# A nanobody for the putative Se/S carrier protein-like domain-containing protein of Romboutsia lituseburensis

Target sequence: MNEMYIVSFNSTHHAIRSDKLFGEKNITCTTLPTPREITASCGISVRFLEKDIEIVKEILSSNNIEYKGIYNIKKLADGKKEVSQIG

Starting nanobody, numbered sequentially rather than by an antibody scheme: QVQLVESGGGLVQPRGSLRLSCAASGFTISLALVSWYRQAPGKEREMVSTIGTEWGETNYSDSVKGRFTISRDNAKNTVYLHMNSLKPEDTAVYYCNAYNRAIYPWGQGTQVTVSS

This is the structural model for those sequences.
Amino acid sequence: MNEMYIVSFNSTHHAIRSDKLFGEKNITCTTLPTPREITASCGISVRFLEKDIEIVKEILSSNNIEYKGIYNIKKLADGKKEVSQIG
Amino acid sequence: QVQLVESGGGLVQPRGSLRLSCAASGFTISLALVSWYRQAPGKEREMVSTIGTEWGETNYSDSVKGRFTISRDNAKNTVYLHMNSLKPEDTAVYYCNAYNRAIYPWGQGTQVTVSS
């Protein structure tokens, strides 16, 4: 299943801060351009693993990090993408 | 030393084309998220396009989508911004920036001027 979980940011500063903090907590993650399905404008997001959804939410909340949203993106069999906001 | 060097800016006619280069030294550019920004006089710097390390993702601001293309040449350790159908409002200093957890370099910028 082609699937990813991301947190998207309106600020490069918050995206970078989150990526570094997730790394300090040993969360497997990487930065990427925010997928076009989420925003019309250019931005930075952090991809993380499904198993880490709750830990990611906790870190963002406890550190008062502003973000646009947390999303699941699936590539469907017909090549279309399905986007669900999960936080 | 970690460094990014932009080149390829200049004076160009409307509807013209330019290719900007962002050459990296001291690190492998394909292992970093690389973004092009631009700043026009009196305006805030804005992100124009970004290319990632995984899943082949690229993104563009609405103002340049369909006209600009970001690409990477790993053999030359360089990221490009191919600019087509240029307009006077594309006049700005263009900067490249790279990010991974170890480094966050910016280039010094290259001027693009679109005039009639």

All structures and effects described here come from computation, not from experiment.

## The CDR2 and CDR3 loops

Problem: What is your best estimate of how I to T at position 51, with Y to K at position 99, affects binding?

Solution: It weakens binding greatly, by this estimate, and no reliable pose emerges. In the parent sequence, I51 only grazes the target's P33, while Y99 lies against the target's I16, D19 and T31 and hydrogen-bonds to D19. Losing that ring is a plausible cause, though the two mutations cannot be separated.

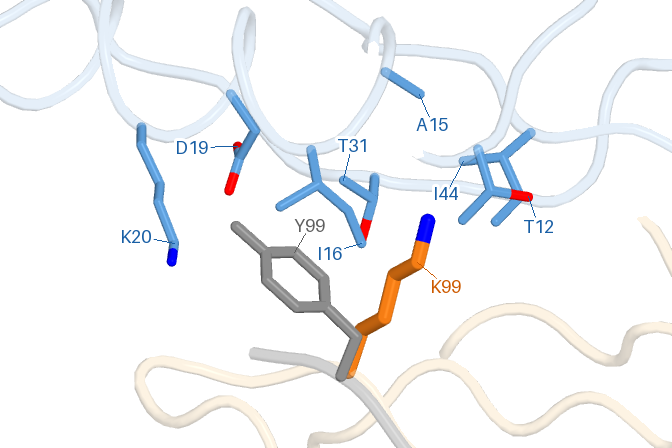
Y to K at position 99, overlaid on the parent's pose near the target's I16, D19 and T31, with the old side chain gray, the new one orange and target residues blue. Dashes in these pictures mark polar contacts in a single prediction; the description keeps to bonds found in a majority of the models.

Problem: Do G to I at position 52, Y to L at position 99 and R to H at position 101 make a weaker binder?

Solution: Yes, far weaker in the prediction, with no dependable pose. Besides removing the tyrosine, this step adds bulk beside the target's P33 and gives up R101's salt bridge to the target's D19, which a short, mostly neutral histidine is unlikely to replace.

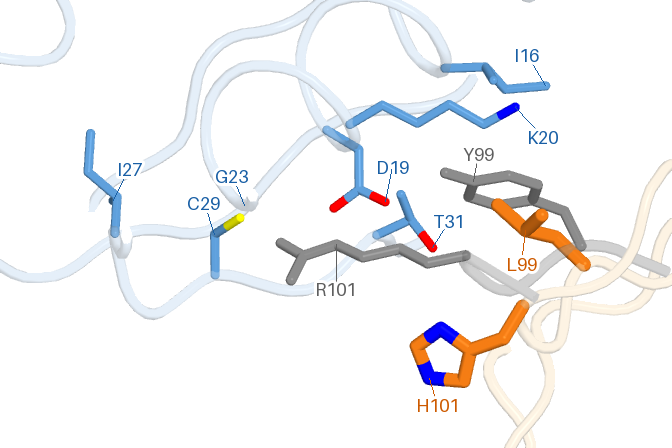
Y to L at position 99 and R to H at position 101, overlaid on the parent's pose near the target's I16, D19 and T31.

Problem: Should G to P at position 52 be avoided?

Solution: Yes, predicted binding drops sharply, and the nanobody cannot be placed with confidence. G52 hardly meets the target's P33, so lost contact explains little. Glycine may permit a backbone shape or a close approach that rigid proline prevents.

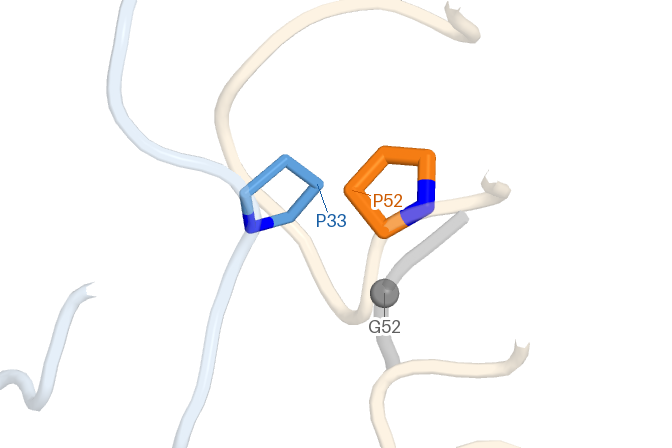
G to P at position 52, beside the target's P33.

Problem: Does the nanobody bind better with R to K at position 101?

Solution: Yes, better as modelled. Lysine keeps arginine's packing and salt bridge with the target's D19, but its backbone hydrogen-bond partner on the target is C29 instead of D19. Elsewhere, the nanobody's W55 reaches the target's M1, and its N59 bonds to the backbone of the target's S41. The compact charged tip may fit this site more comfortably. K101 joins the parent sequence.

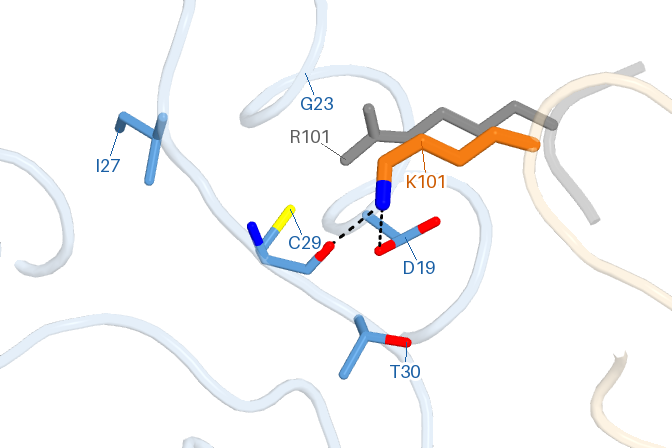
R to K at position 101, with the target's D19, G23 and C29.

## Around the target's P33 and I16

Problem: Would you estimate that L to V at position 33, N to F at position 59 and Y to T at position 104 strengthen, weaken or preserve binding?

Solution: They weaken it greatly, by this estimate, leaving the pose unresolved. The parent's L33 nestles against the target's T31, L32, P33 and I44, and its Y104 covers the target's I16. Both become smaller, while phenylalanine cannot reproduce N59's side-chain hydrogen bonds to the target's backbone at T34 and S41. Any of these could matter.

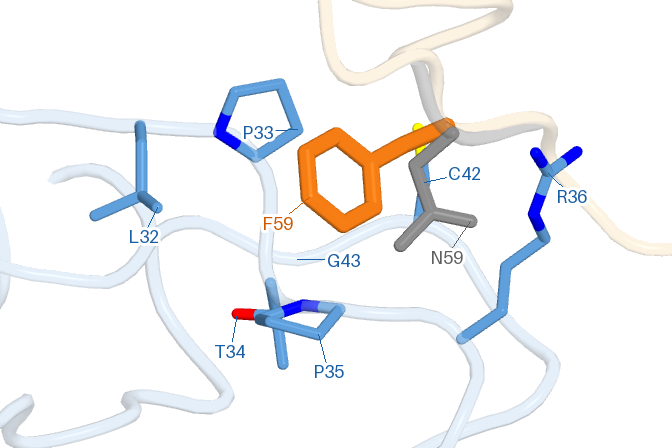
N to F at position 59, overlaid on the parent's pose near the target's T34, R36 and C42.

Problem: Do T to S at position 50, T to I at position 58 and N to R at position 59 make a weaker binder?

Solution: No, predicted binding is about unchanged. S50 keeps the target's P33 but loses I44, and I58 makes no lasting contact. R59 hydrogen-bonds to the target's backbone at T34, T39, A40 and S41, yet brings its positive charge close to the target's R36. The nanobody's D62 gains a salt bridge to R36, while its W55 and K65 lose contacts. Gains and costs may cancel, and the parent sequence stays.

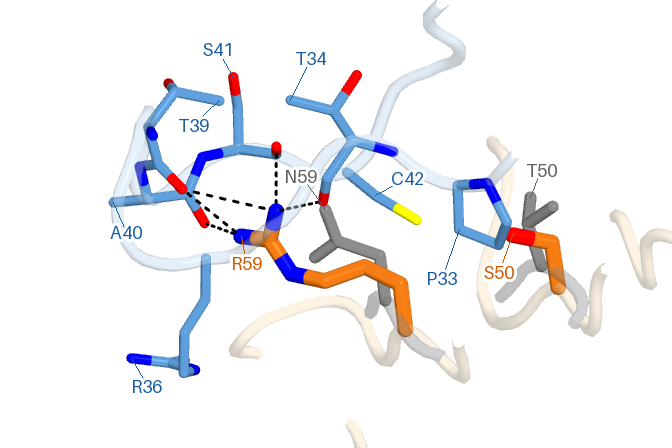
N to R at position 59 and T to S at position 50, with the target's P33, T34, R36 and T39 to C42.

Problem: Should Y to F at both positions 99 and 104 be avoided?

Solution: Yes, computed binding falls steeply, with no trustworthy pose. Both rings remain and only their hydroxyls go. Y99's hydrogen bond to the target's D19 is the likelier loss, since Y104 simply rests on the target's I16, but this step does not isolate it.

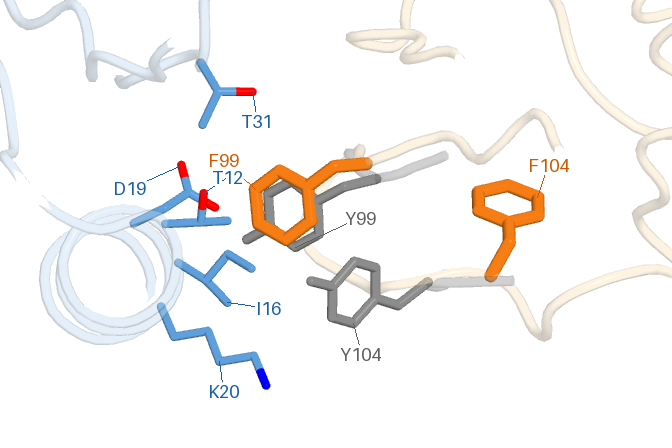
Y to F at positions 99 and 104, with the target's I16, D19, K20 and T31.

Problem: Does the nanobody bind better with G to S at position 52?

Solution: No, it is predicted to be much worse. Serine actually adds packing against the target's L32 and P33, although the nanobody's W55 leaves the target's M1. These contacts do not explain so large a drop. As with proline, the loop may need glycine's flexibility or small size.

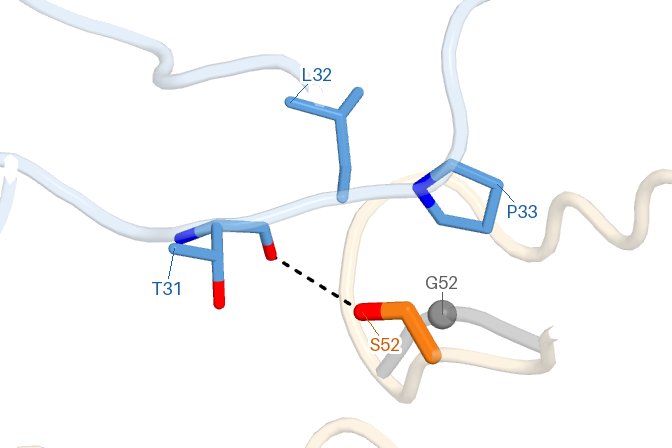
G to S at position 52, with the target's T31, L32 and P33.

Problem: What is your best estimate for L to A at position 33, W to K at position 55 and Y to L at position 104?

Solution: Much weaker binding, by this estimate, and an uncertain pose. Alanine removes most of the nonpolar side chain that meets the target's T31 to P33 and I44. The rings that touch the target's M1 and I16 also go, so no single mutation can be blamed.

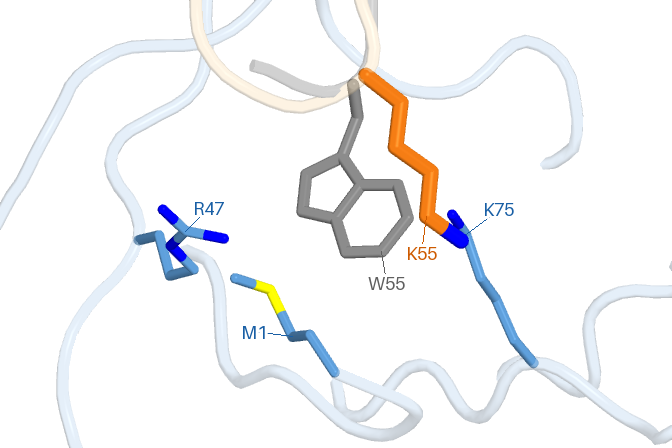
W to K at position 55, overlaid on the parent's pose near the target's M1, R47 and K75.

Problem: Do N to E at position 59 and Y to G at position 104 make a weaker binder?

Solution: Yes, far weaker in the model, which finds no convincing pose. Unlike asparagine or arginine, glutamate cannot donate side-chain hydrogen bonds to the target's backbone carbonyls around T34. Glycine also removes the packing on the target's I16 and may loosen CDR3.

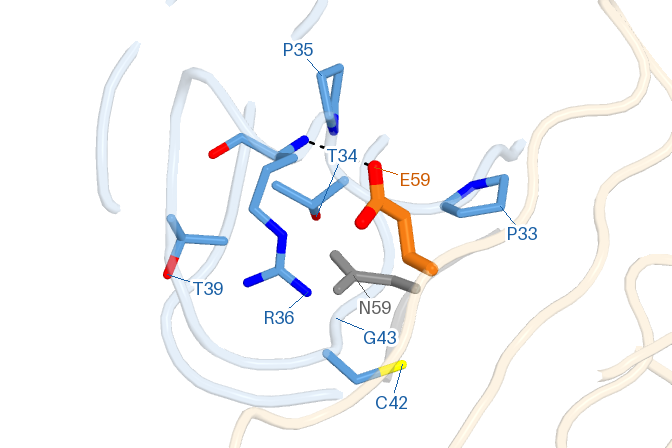
N to E at position 59, with the target's T34, R36 and C42.

## The target's D19 helix and the neighboring strand

Problem: Should Y to L at position 99, on its own, be avoided?

Solution: Yes, predicted binding drops a long way. Leucine still touches the target's I16 and T31, but loses K20 and both the packing and hydrogen bond with D19. The nanobody's K101 also stops packing against D19, though it gains a backbone hydrogen bond there. Nonpolar contact alone appears insufficient at position 99.

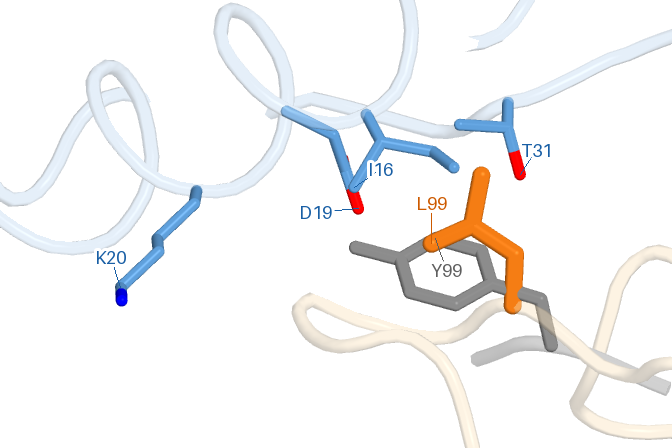
Y to L at position 99, with the target's I16, D19, K20 and T31.

Problem: Does the nanobody bind better with L to R at position 33, G to S at position 52 and K to H at position 101?

Solution: No, far worse by prediction, with no settled pose. Serine at position 52 is already costly alone. In addition, arginine brings a charge to the largely nonpolar patch around the target's P33 and I44, and histidine probably forfeits K101's salt bridge to the target's D19.

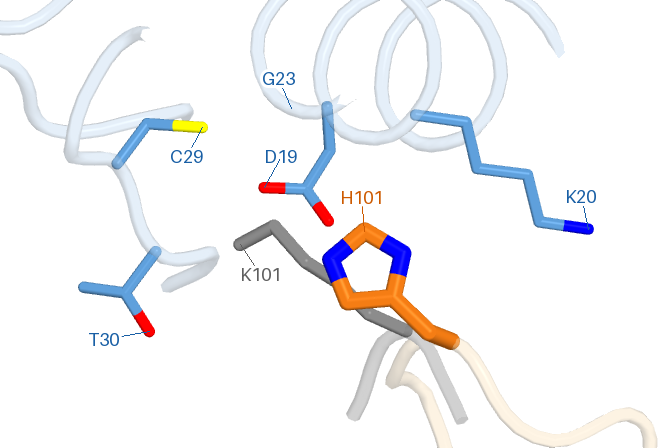
K to H at position 101, overlaid on the parent's pose near the target's D19, G23 and C29.

Problem: Would you estimate that T to N at position 50, G to R at position 52 and Y to F at position 104 strengthen, weaken or preserve binding?

Solution: They weaken it greatly, by this estimate, and no credible pose remains. The parent's T50 rests on the target's P33 and I44, and its Y104 on I16. Replacing G52 could account for the result, given that even serine fares badly there, so little can be concluded about the other mutations.

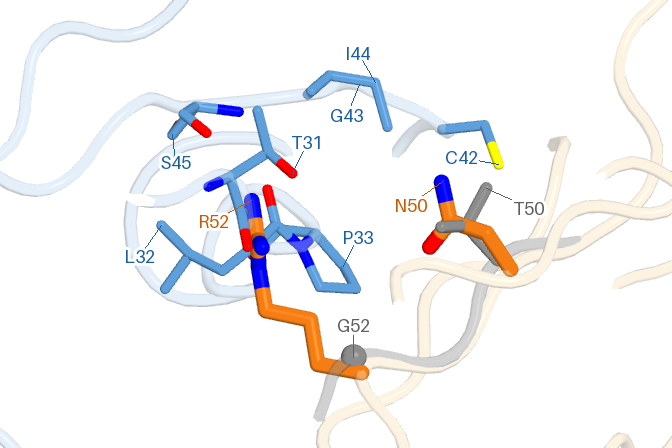
G to R at position 52 and T to N at position 50, overlaid on the parent's pose near the target's L32, P33 and I44.

## CDR2 and CDR3 along the target's face

Problem: Do E to M at position 57 and T to W at position 58 make a weaker binder?

Solution: No, a stronger one is predicted. M57 gives up glutamate's salt bridge to the target's K81 but packs against L32 as well as P33, a nonpolar surface that plausibly suits methionine. W58, like threonine, only brushes the target's P33 and R36. The nanobody's Y37 gains a hydrogen bond to the target's T12, and its M47 and D62 reach the target's G43 and A40, while W55 loses its contact. Both mutations enter the parent sequence and share the credit.

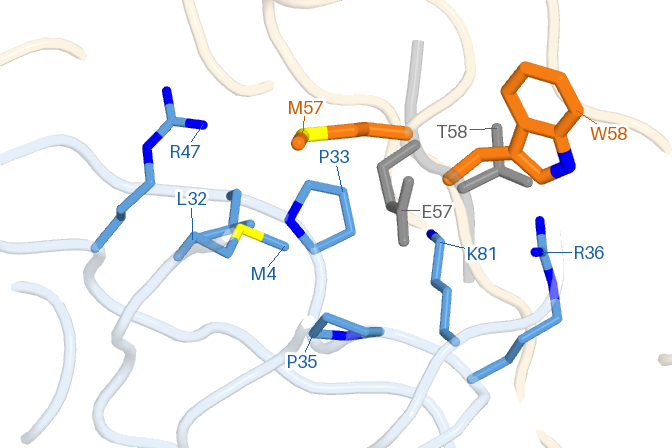
E to M at position 57 and T to W at position 58, with the target's L32, P33, R36 and K81.

Problem: Should Y to W at position 99 be avoided?

Solution: Yes, modelled binding drops heavily. Tryptophan keeps the target's I16 and T31 and adds A15 and I44, but abandons D19 and K20. The nanobody's Y104 picks up those two residues, yet K101 loses its salt bridge to the target's D19 and its bond to the C29 backbone. The larger ring seems to disrupt the polar arrangement that tyrosine supports.

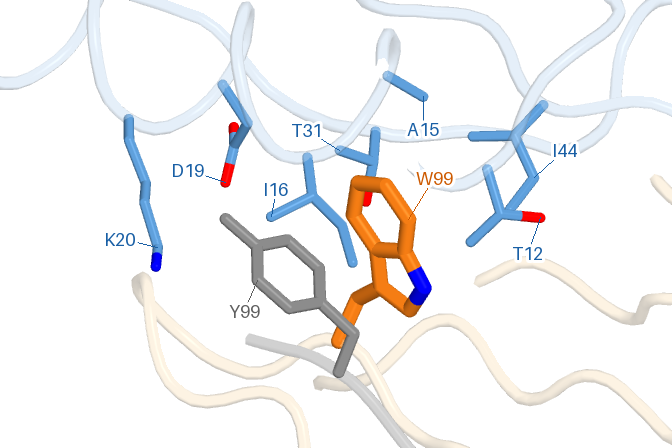
Y to W at position 99, with the target's A15, I16, D19, T31 and I44.

Problem: Does the nanobody bind better with T to R at position 50, W to F at position 55 and Y to N at position 104?

Solution: Yes, better in the prediction. Where threonine touches only the target's P33, R50 also lies along I44 and hydrogen-bonds to T12 and the backbone of C42. Neither ring at position 55 holds a contact, and N104 largely lets go of the target's I16. The nanobody's N59 and K101 gain packing on the target's P33 and G23, while its L33, Y37 and M47 lose the target's T31, T12 and G43, respectively. Arginine's reach is the likeliest benefit, though it is not tested alone. All three mutations are kept.

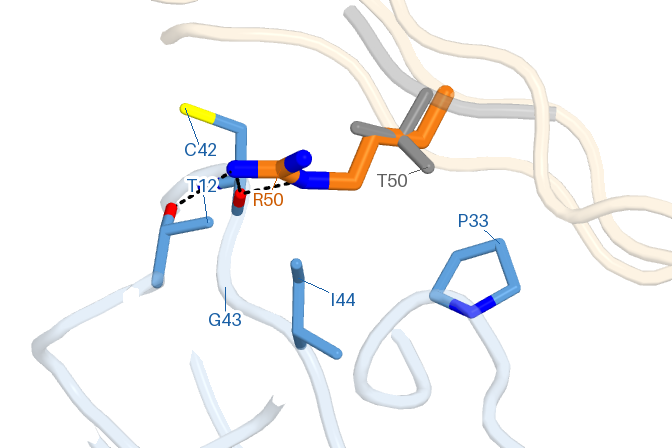
T to R at position 50, with the target's T12, P33, C42 and I44.

## What the target wants

The best design carries R50, F55, M57, W58, K101 and N104. It is predicted to bind far better than the starting nanobody, with a confidently modelled interface.

Final sequence: QVQLVESGGGLVQPRGSLRLSCAASGFTISLALVSWYRQAPGKEREMVSRIGTEFGMWNYSDSVKGRFTISRDNAKNTVYLHMNSLKPEDTAVYYCNAYNKAINPWGQGTQVTVSS

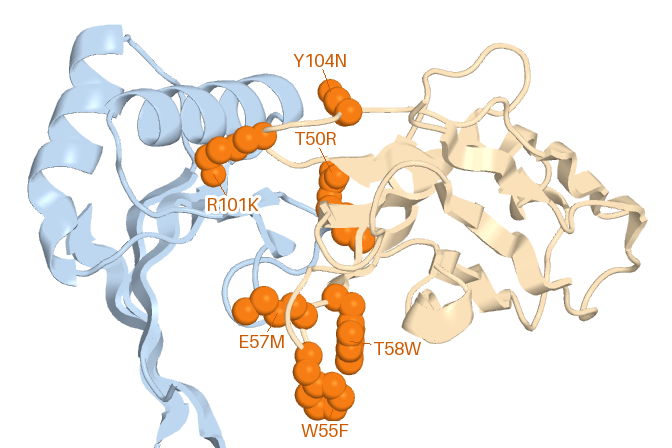
The final complex, with the target pale blue, the nanobody pale orange and side chains that differ from the start as orange spheres.

At the target's D19 helix, the predictions favor tyrosine at nanobody position 99, combining packing with a hydrogen bond, and lysine at position 101 for the salt bridge. Around the target's L32, P33 and I44, they favor nonpolar side chains such as the nanobody's L33 and M57. Along the target's backbone at T34, C42 and G43, they favor hydrogen-bond donors such as the nanobody's R50 and N59. Its M47 adds packing on the target's C42, its W58 meets R36, and its E54 forms a salt bridge with R47. These preferences, apart from positions 99 and 101, rest on contacts or combined mutations.

The predictions argue most clearly against replacing the nanobody's G52 or Y99, even with residues that add contacts. Changing its L33, or placing phenylalanine or glutamate at position 59 or histidine at position 101, looks risky but is seen only in combinations. Positions 55 and 104 contribute little direct contact in the final model and can accept at least some change.